# Designing a nanobody against a Paracoccus HTH domain-containing protein

Target, an HTH domain-containing protein from Paracoccus: MPYEPNGPGWKRGATSADAAAKIAPRAETLRQMALDALRAAGEPMTADEIAARLRMDRLSIRPRISELKSAGRVVDSGQRGKTQAGKNAVRWRIAGAGGANHG

Starting nanobody, numbered sequentially rather than by an antibody scheme: QVQLQESGGGLVQAGGSLRLSCAVSGITSSYYIVYWYRQAPGKQRELVAIISGSGSSGYADSAKGRFTISRDNTKNTVYLQMDNLKPEDTAVYYCNARVGRSDYWGQGTQVTVSS

Structure prediction before any mutation:
């Protein structure tokens, strides 16, 4: 039976590609980073895609996207992507000036 | 083409300070995210600090309170001020920028902290 190490050292150090779990900015900073990630990508992204781009834990980023949505800072782009688990998810875009009813 | 150049590394005694620079060229937007990584001999590369286009920053626990990341968008340069350096900070330090779907890396700058 194959075993994976289950000790703190294995999970803490060797398995984090970019040590993303060790960077834990305050929520306000994470919200701004998520907005900047959307600007840097130049395209809508799911919360999990934003987390991957930031190299941060999706569980830290998902609540920030919900907060940004509630504050009107991001909106549903009409595009869909996938969560890390493969479920359909909204791709978010930064809210524009008045909903972009023109081309 | 996007290019990154690190500078500012060197030999310093424990407790000392260094300021690393990452000059970014070939990008017209200021919205790219810059990461500082380091890699000590025999160890995996680890993320040290991140700064967004607007200047929001985050730090690994090993860097908190000692390192400060900042950027000057008029010079397209990101800085890592490292204070109270310790021998365990000895590593090659790399800057990385993600632009679109591509990663760009500098060649690295050596930081050596003697006891």
């Amino acid at each position: 039976m194959p075993y994976e190490p289950n000790g703190p050292g294995w999970k803490r150090g060797a398995t984090s590609a970019d040590a993303a779990a060790k960077i834990a900015p305050r929520a306000e900073t994470l919200r701004q980073m998520a907005l900047d990630a959307l600007r840097a990508a130049g395209e809508p992204m799911t919360a999990d895609e934003i987390a991957a781009r930031l190299r941060m834990d999706r569980l830290s980023i998902r609540p920030r996207i919900s907060e940004l949505k509630s504050a009107g800072r991001v909106v549903d782009s009409g595009q869909r992507g996938k969560t890390q688990a493969g479920k359909n998810a909204v791709r978010w875009r930064i809210a524009g000036a008045g909903g972009a009813n023109h081309g | 083409q996007v290019q990154l150049q690190e500078s500012g590394g060197g030999l310093v005694q424990a407790g000392g300070s260094l300021r690393l620079s990452c000059a970014v060229s070939g990008i017209t937007s200021s919205y790219y995210i810059v990461y500082w990584y380091r890699q000590a001999p025999g160890k995996q590369r680890e993320l040290v600090a991140i700064i967004s286009g607007s200047g929001s920053s985050g730090y690994a626990d090993s860097a908190k309170g000692r390192f400060t990341i900042s950027r000057d968008n008029t010079k397209n340069t990101v800085y890592l001020q490292m204070d109270n350096l310790k021998p365990e900070d000895t590593a090659v330090y790399y800057c990385n920028a993600r632009v679109g779907r591509s990663d760009y890396w500098g060649q690295g700058t050596q930081v050596t902290v003697s006891s």

All structures and binding effects here are computational predictions, not laboratory measurements.

## 1. Tyr35→Gln

The starting nanobody has no reliable pose, so its CDR1 residue Tyr35 has no known partners. What happens when this ring becomes an amide?

Result: The swap is expected to reduce affinity. The pose remains uncertain, leaving no contacts to explain why.

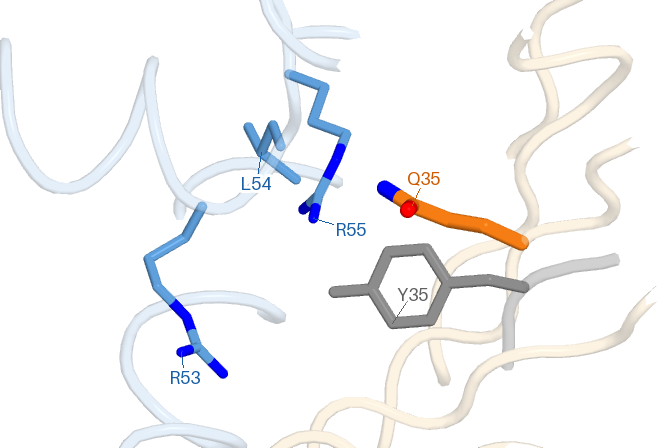
Tyr35→Gln near target Arg53, Leu54 and Arg55, with the old side chain gray, the new one orange and target residues blue. Dashes in these pictures mark polar contacts in a single prediction; only those that persist from model to model count as bonds in the text.

## 2. Tyr35→Thr / Tyr59→Phe

Still without known contacts, how does the starting nanobody respond to shrinking Tyr35 and removing the hydroxyl from CDR2's Tyr59?

Result: This design is a poorer predicted binder. No dependable pose emerges, and the two effects cannot be separated.

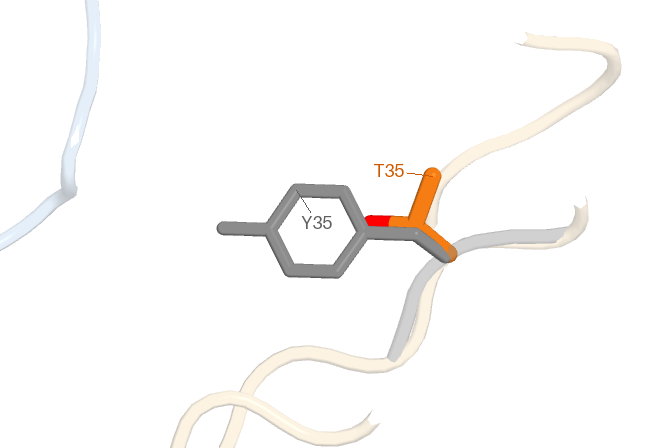
Tyr35→Thr, with the old binder overlaid on the new pose and no target residue near enough to draw.

## 3. Ser52→Gln

Ser52 in CDR2 also lacks established partners. Does a longer polar side chain suit it?

Result: Glutamine is expected to reduce affinity. With the binder's placement still unresolved, the cause is unclear.

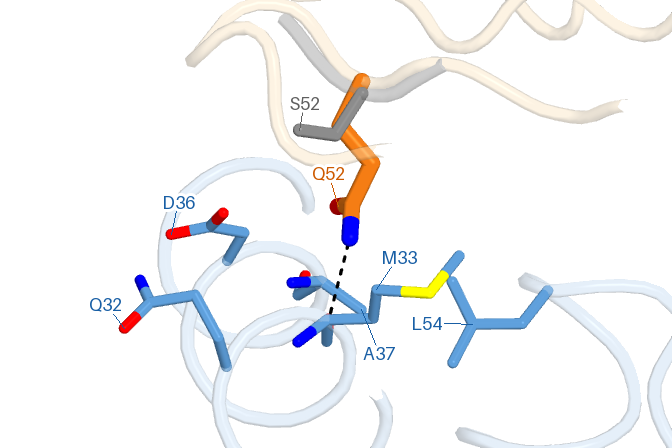
Ser52→Gln, overlaid on the new pose, with target Gln32, Met33, Asp36, Ala37 and Leu54.

## 4. Ile33→Trp

What does a large aromatic ring do in place of CDR1's Ile33, whose contacts are likewise unknown?

Result: The design is a poorer predicted binder, again without a trustworthy pose. The starting sequence remains the running best.

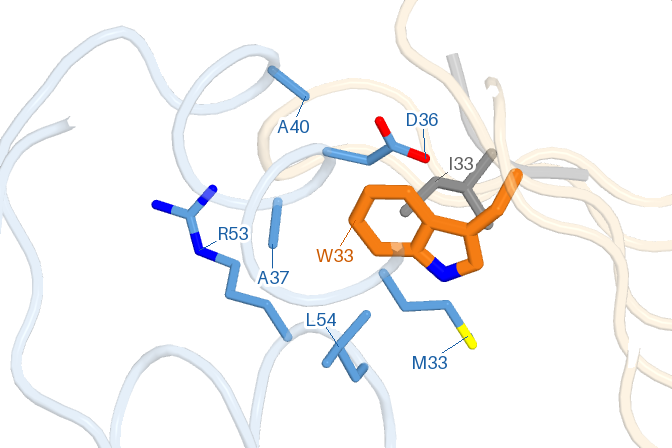
Ile33→Trp among target Met33, Asp36, Ala37, Ala40, Arg53 and Leu54.

## 5. Gly100→Arg

Gly100 in CDR3 has no side chain and no assignable contacts. How does a long, positive residue fare here?

Result: The swap is expected to enhance affinity, and this design becomes the running best. A pose can now be read, with the backbone of Arg100 hydrogen-bonding to target Arg53. Replacing flexible glycine may help the loop settle.

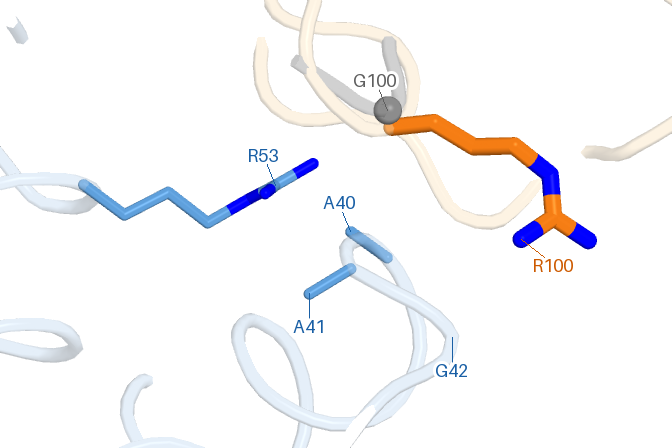
Gly100→Arg, overlaid on the new pose, with target Ala40, Ala41, Gly42 and Arg53.

## 6. Ser52→Thr / Asp103→Glu

Ser52 rests against target Asp36 and hydrogen-bonds to it, while Asp103 in CDR3 forms a salt bridge with target Arg55. What does one extra carbon on each do?

Result: This is a better predicted binder, and both swaps carry forward. Thr52 keeps the hydrogen bond and adds packing against target Met33. The pose moves: Glu103 loses the salt bridge and only grazes target Gly9, and binder Ser54 loses a backbone bond to target Asp36. Threonine's methyl group may help, but neither swap is tested alone.

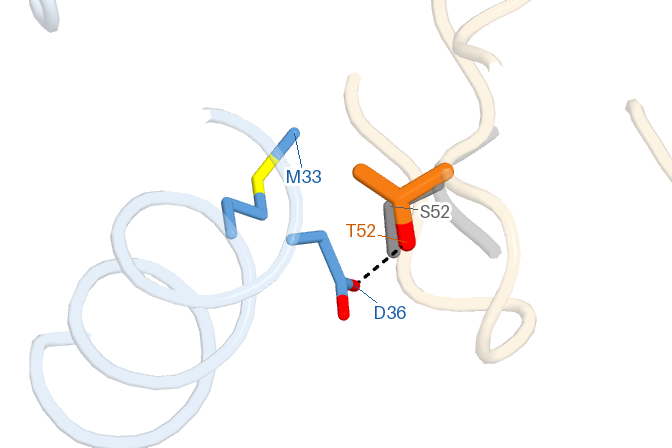
Ser52→Thr beside target Met33 and Asp36.

## 7. Ser54→Gly

The side chain of Ser54 in CDR2 hydrogen-bonds to target Asp36. What follows from removing it?

Result: Predicted affinity falls. Gly54 hardly reaches the target aspartate, suggesting that the serine hydroxyl is a useful donor to that carboxylate.

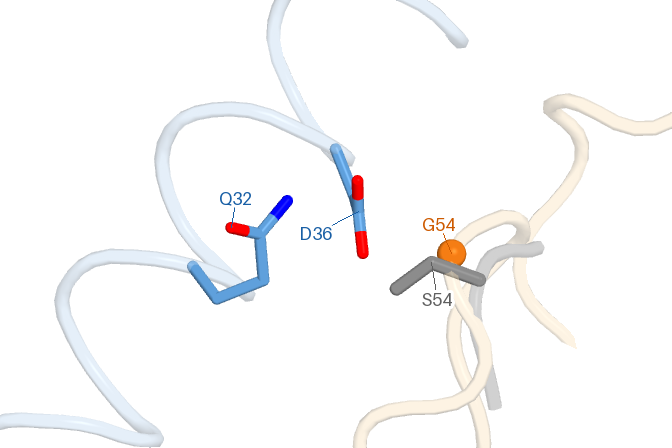
Ser54→Gly near target Gln32 and Asp36.

## 8. Ser54→Asp

How does an acid compare with the serine that bonds to target Asp36?

Result: Aspartate makes a poorer predicted binder. In a shifted pose, Asp54 hydrogen-bonds to target Gln32 and lies against both it and target Asp36. Two negative charges now sit close together where a donor met an acceptor, which probably outweighs the new bond.

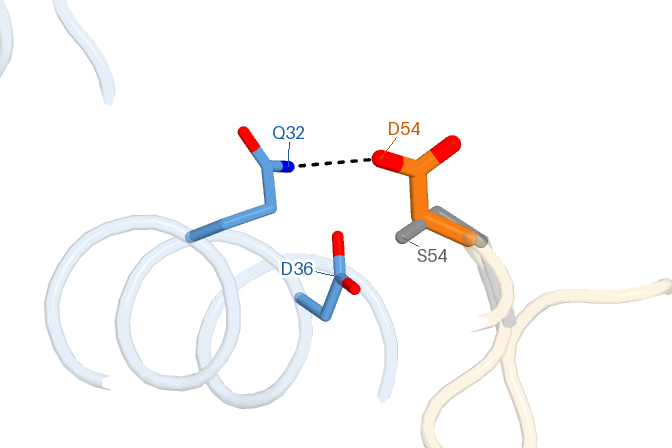
Ser54→Asp near target Gln32 and Asp36.

## 9. Tyr32→Phe / Ser56→Ile

Tyr32 in CDR1 brushes target Ala40, and Ser56 in CDR2 skims target Thr29, Gln32, Met33 and Asp36. What if both become more hydrophobic?

Result: The pair is expected to reduce affinity. Phe32 stays in faint contact with target Ala40, while Ile56 presses against target Thr29, Gln32 and Met33. The binder repositions, perhaps to accommodate the added bulk, though either swap could be responsible.

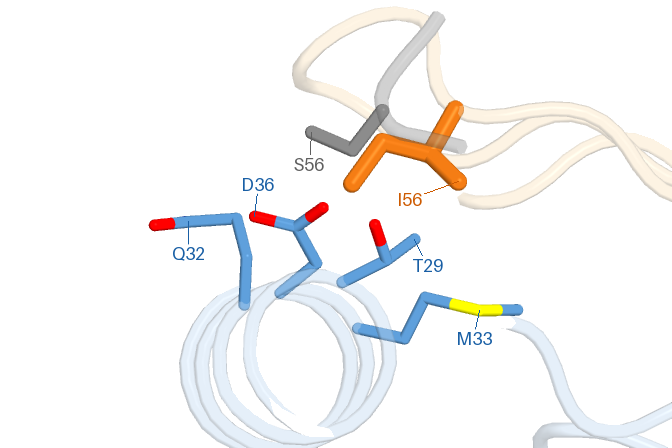
Ser56→Ile with target Thr29, Gln32, Met33 and Asp36.

## 10. Tyr104→Asn

Tyr104 in CDR3 makes no lasting contact with the target. Does its identity matter?

Result: It does, as the design is a poorer predicted binder. Asn104 has no stable partner either, but the pose changes: binder Arg45 and Trp105 meet target Trp10, and binder Ser54 bonds to target Gln32. These gains do not explain the decline; the tyrosine may support the loop's shape.

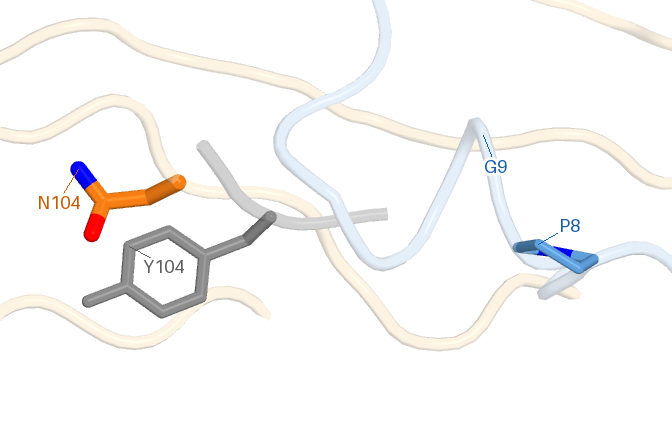
Tyr104→Asn near target Pro8 and Gly9.

## 11. Tyr31→Glu

Tyr31 in CDR1 lies against target Arg39. Which suits this neighbor, a ring or a carboxylate?

Result: Glutamate is expected to enhance affinity and joins the running best. The pose adjusts, leaving Glu31 in light contact with target Arg39 and Ala40. A negative charge near the arginine may be favorable, although no salt bridge appears.

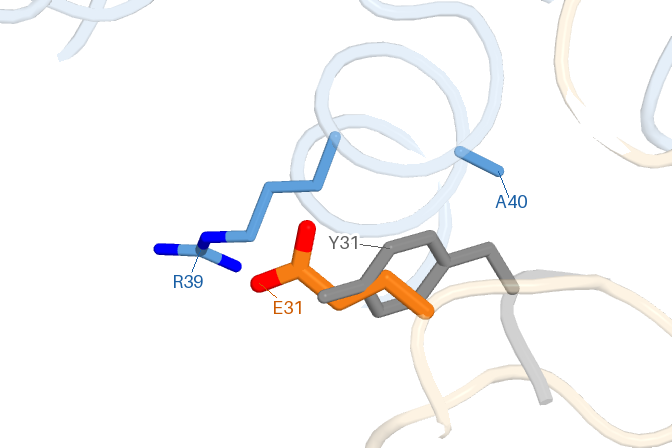
Tyr31→Glu beside target Arg39 and Ala40.

## 12. Arg98→Asp

Arg98 in CDR3 leans on target Arg53, with its positive charge close to both that residue and target Arg55. What does reversing the charge do?

Result: Predicted affinity is about the same, so Arg98 stays. In an altered pose, Asp98 forms a salt bridge with target Arg55, and binder Ser54 meets target Gln32. Losing the packing against target Arg53 may offset the better charge match.

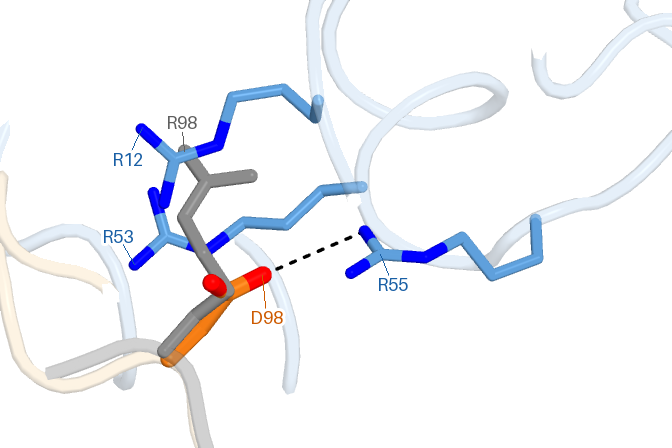
Arg98→Asp, overlaid on the new pose, with target Arg12, Arg53 and Arg55.

## 13. Ile33→Val

Ile33 now nestles against target Ala37, Ala40 and Arg53. How does a side chain one carbon shorter compare?

Result: Valine is expected to reduce affinity. The binder shifts, and Val33 retains just a glancing contact with target Ala40. Since tryptophan also fared worse in the starting sequence, isoleucine's size probably fits this small nonpolar patch.

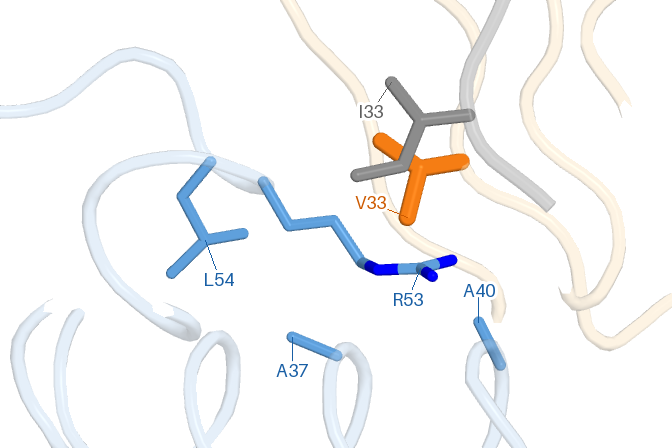
Ile33→Val with target Ala37, Ala40, Arg53 and Leu54.

## 14. Ile50→Val / Ser54→Ala

In CDR2, Ile50 contacts target Leu54, and Ser54 bonds to target Asp36. What happens when both are trimmed?

Result: The design is a far poorer predicted binder. Val50 merely grazes target Met33, Ala54 has no consistent partner, and the changed pose costs binder Arg100 its backbone bond with target Ala40. Losing hydrophobic packing and a hydrogen bond together probably loosens the interface, though each swap's share is unknown.

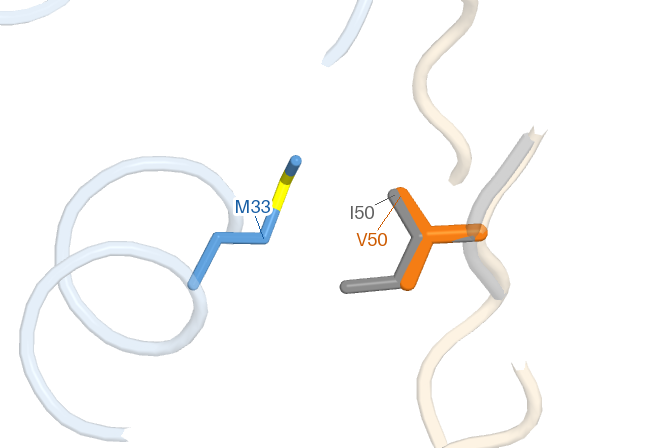
Ile50→Val, overlaid on the new pose, near target Met33.

## 15. Thr52→Tyr

Thr52 sits against target Met33 and Asp36, hydrogen-bonding to the latter. What if its hydroxyl is carried on an aromatic ring?

Result: Tyrosine is expected to reduce affinity greatly, and the design no longer has a reliable pose. Together with the earlier glutamine, this suggests that there is room only for a small residue.

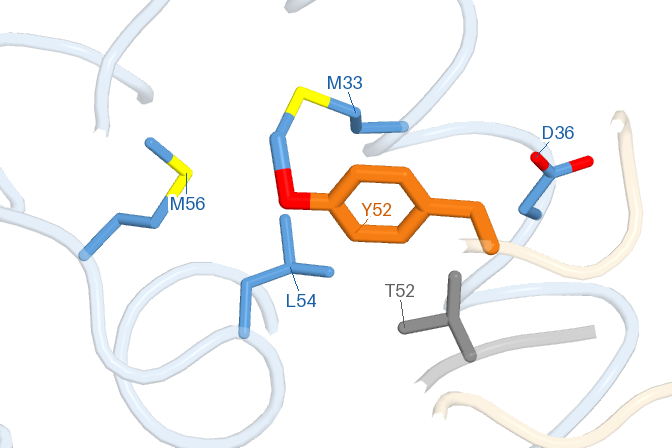
Thr52→Tyr with target Met33, Asp36, Leu54 and Met56.

## 16. Arg100→Thr

Arg100 uses its backbone to hydrogen-bond with target Arg53 and with the backbone of target Ala40. Can another side chain do the same job?

Result: Threonine gives a poorer predicted binder. The bond to target Arg53 survives a shift in pose, but the one to target Ala40 disappears. Arginine may position the loop better than either glycine or threonine.

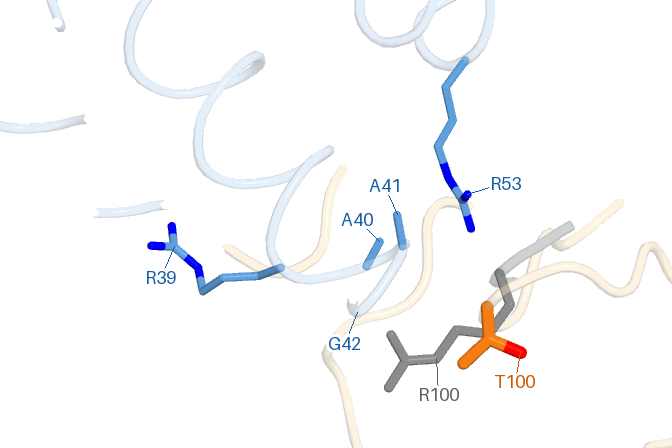
Arg100→Thr with target Arg39, Ala40, Ala41, Gly42 and Arg53.

## 17. Arg98→Ile / Val99→Tyr

Arg98 still touches target Arg53 amid like charges, while its CDR3 neighbor Val99 has no regular partner. How do isoleucine and tyrosine fare here?

Result: Together they are expected to enhance affinity, giving a new running best. Ile98 packs against target Arg53, and Tyr99 brushes target Ala40. Elsewhere, binder Ile50 meets target Met33, binder Ser54 meets target Gln32, and binder Arg100 bonds to the backbone of target Arg39. Unlike aspartate, isoleucine removes the repulsion while keeping the packing, a plausible advantage, but Tyr99 may also contribute.

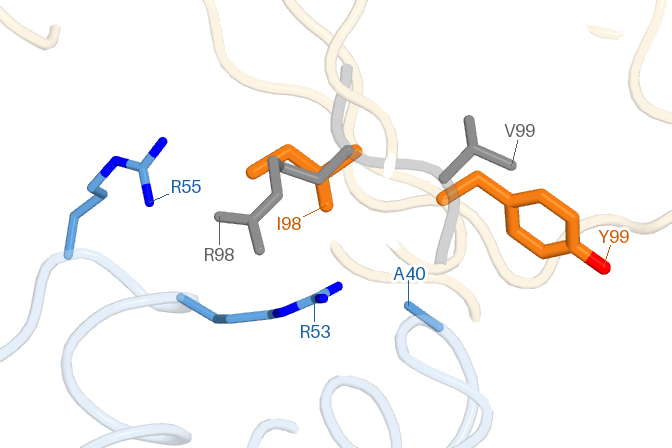
Arg98→Ile / Val99→Tyr with target Ala40, Arg53 and Arg55.

## 18. Ser56→Leu / Ser57→Leu

Ser56 now rests on target Met33, and Ser57 skims target Pro25, Thr29 and Met33. What do two leucines do in this stretch of CDR2?

Result: The design is a much poorer predicted binder. Leu56 lies against target Thr29, Gln32 and Met33, while Leu57 scarcely reaches that methionine. The pose moves, separating binder Ile50 from target Met33 and binder Ser54 from target Gln32. As with Ile56, bulk may displace the loop, though position 56 is never changed alone.

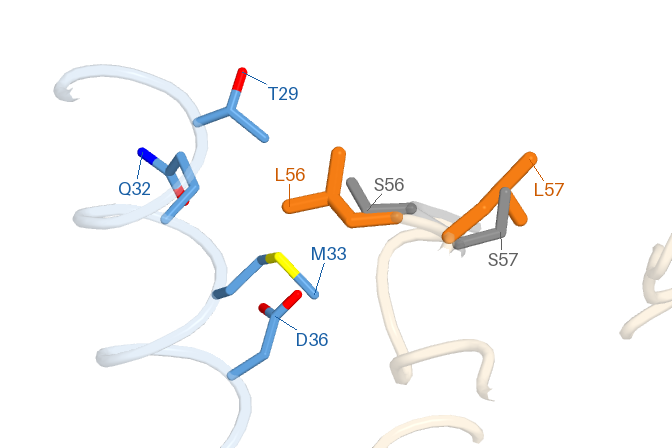
Ser56→Leu / Ser57→Leu, overlaid on the new pose, with target Thr29, Gln32, Met33 and Asp36.

## 19. Gly58→Ser

Gly58 in CDR2 lightly touches target Pro25 and Met33. What does adding a small side chain change?

Result: Predicted affinity is essentially unchanged, and glycine stays. Ser58 packs against target Met33 while binder Ile50 loses contact with it, apparently an even trade.

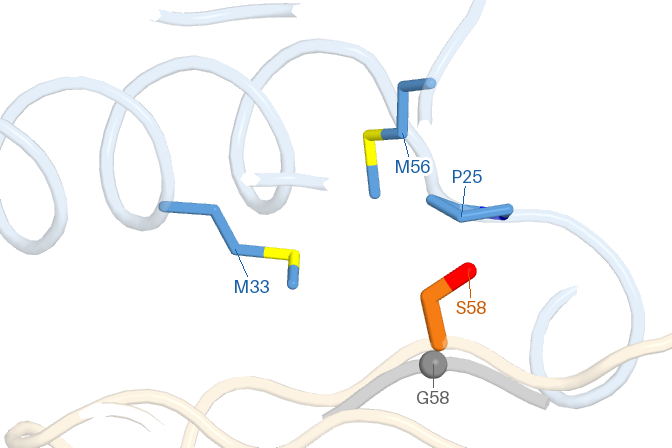
Gly58→Ser near target Pro25, Met33 and Met56.

## The final design

The best design overall is design 17, which carries Tyr31→Glu / Ser52→Thr / Arg98→Ile / Val99→Tyr / Gly100→Arg / Asp103→Glu. It is a far better predicted binder than the starting nanobody, with a confidently modelled interface.

Final sequence: QVQLQESGGGLVQAGGSLRLSCAVSGITSSEYIVYWYRQAPGKQRELVAIITGSGSSGYADSAKGRFTISRDNTKNTVYLQMDNLKPEDTAVYYCNAIYRRSEYWGQGTQVTVSS

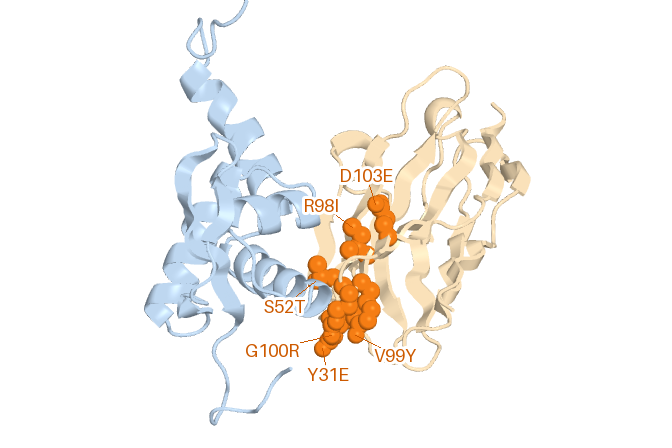
The final complex, with the target pale blue, the binder pale orange and side chains that differ from the start as orange spheres.

## What this target wants from a binder

Along the target helix bearing Gln32, Met33 and Asp36, the predictions favor small hydroxyl side chains. Binder Thr52 and Ser54 both hydrogen-bond to target Asp36, and binder Ser56 rests on target Met33.

For the nonpolar surfaces, they favor isoleucine. Binder Ile33 covers target Ala37 and Ala40, and binder Ile50 meets target Met33 and Leu54. Binder Ile98 lies against target Arg53 without bringing a like charge.

At the helix's end, they favor binder Arg100, which bonds to the backbones of target Arg39 and Ala40, touches target Gly42 and links to target Arg53. Nearby, they prefer Glu31 to tyrosine, and in the final model it packs against target Arg39.

That model also surrounds target Arg55 with binder Tyr35, Tyr37, Leu47 and Glu103, the last restoring the salt bridge. Binder Tyr35 bonds to the backbone of target Arg53, and binder Arg101 pairs with target Glu43. Binder positions 37, 47 and 101 are untested.

The predictions disfavor large residues at binder position 52, an acid or a missing hydroxyl at 54, valine or tryptophan at 33, and replacing Tyr35 or Tyr104 with the smaller polar residues tried. Paired swaps also caution against shortening Ile50 or adding bulk at 56 and 57, where new local contacts can come at the cost of the wider fit.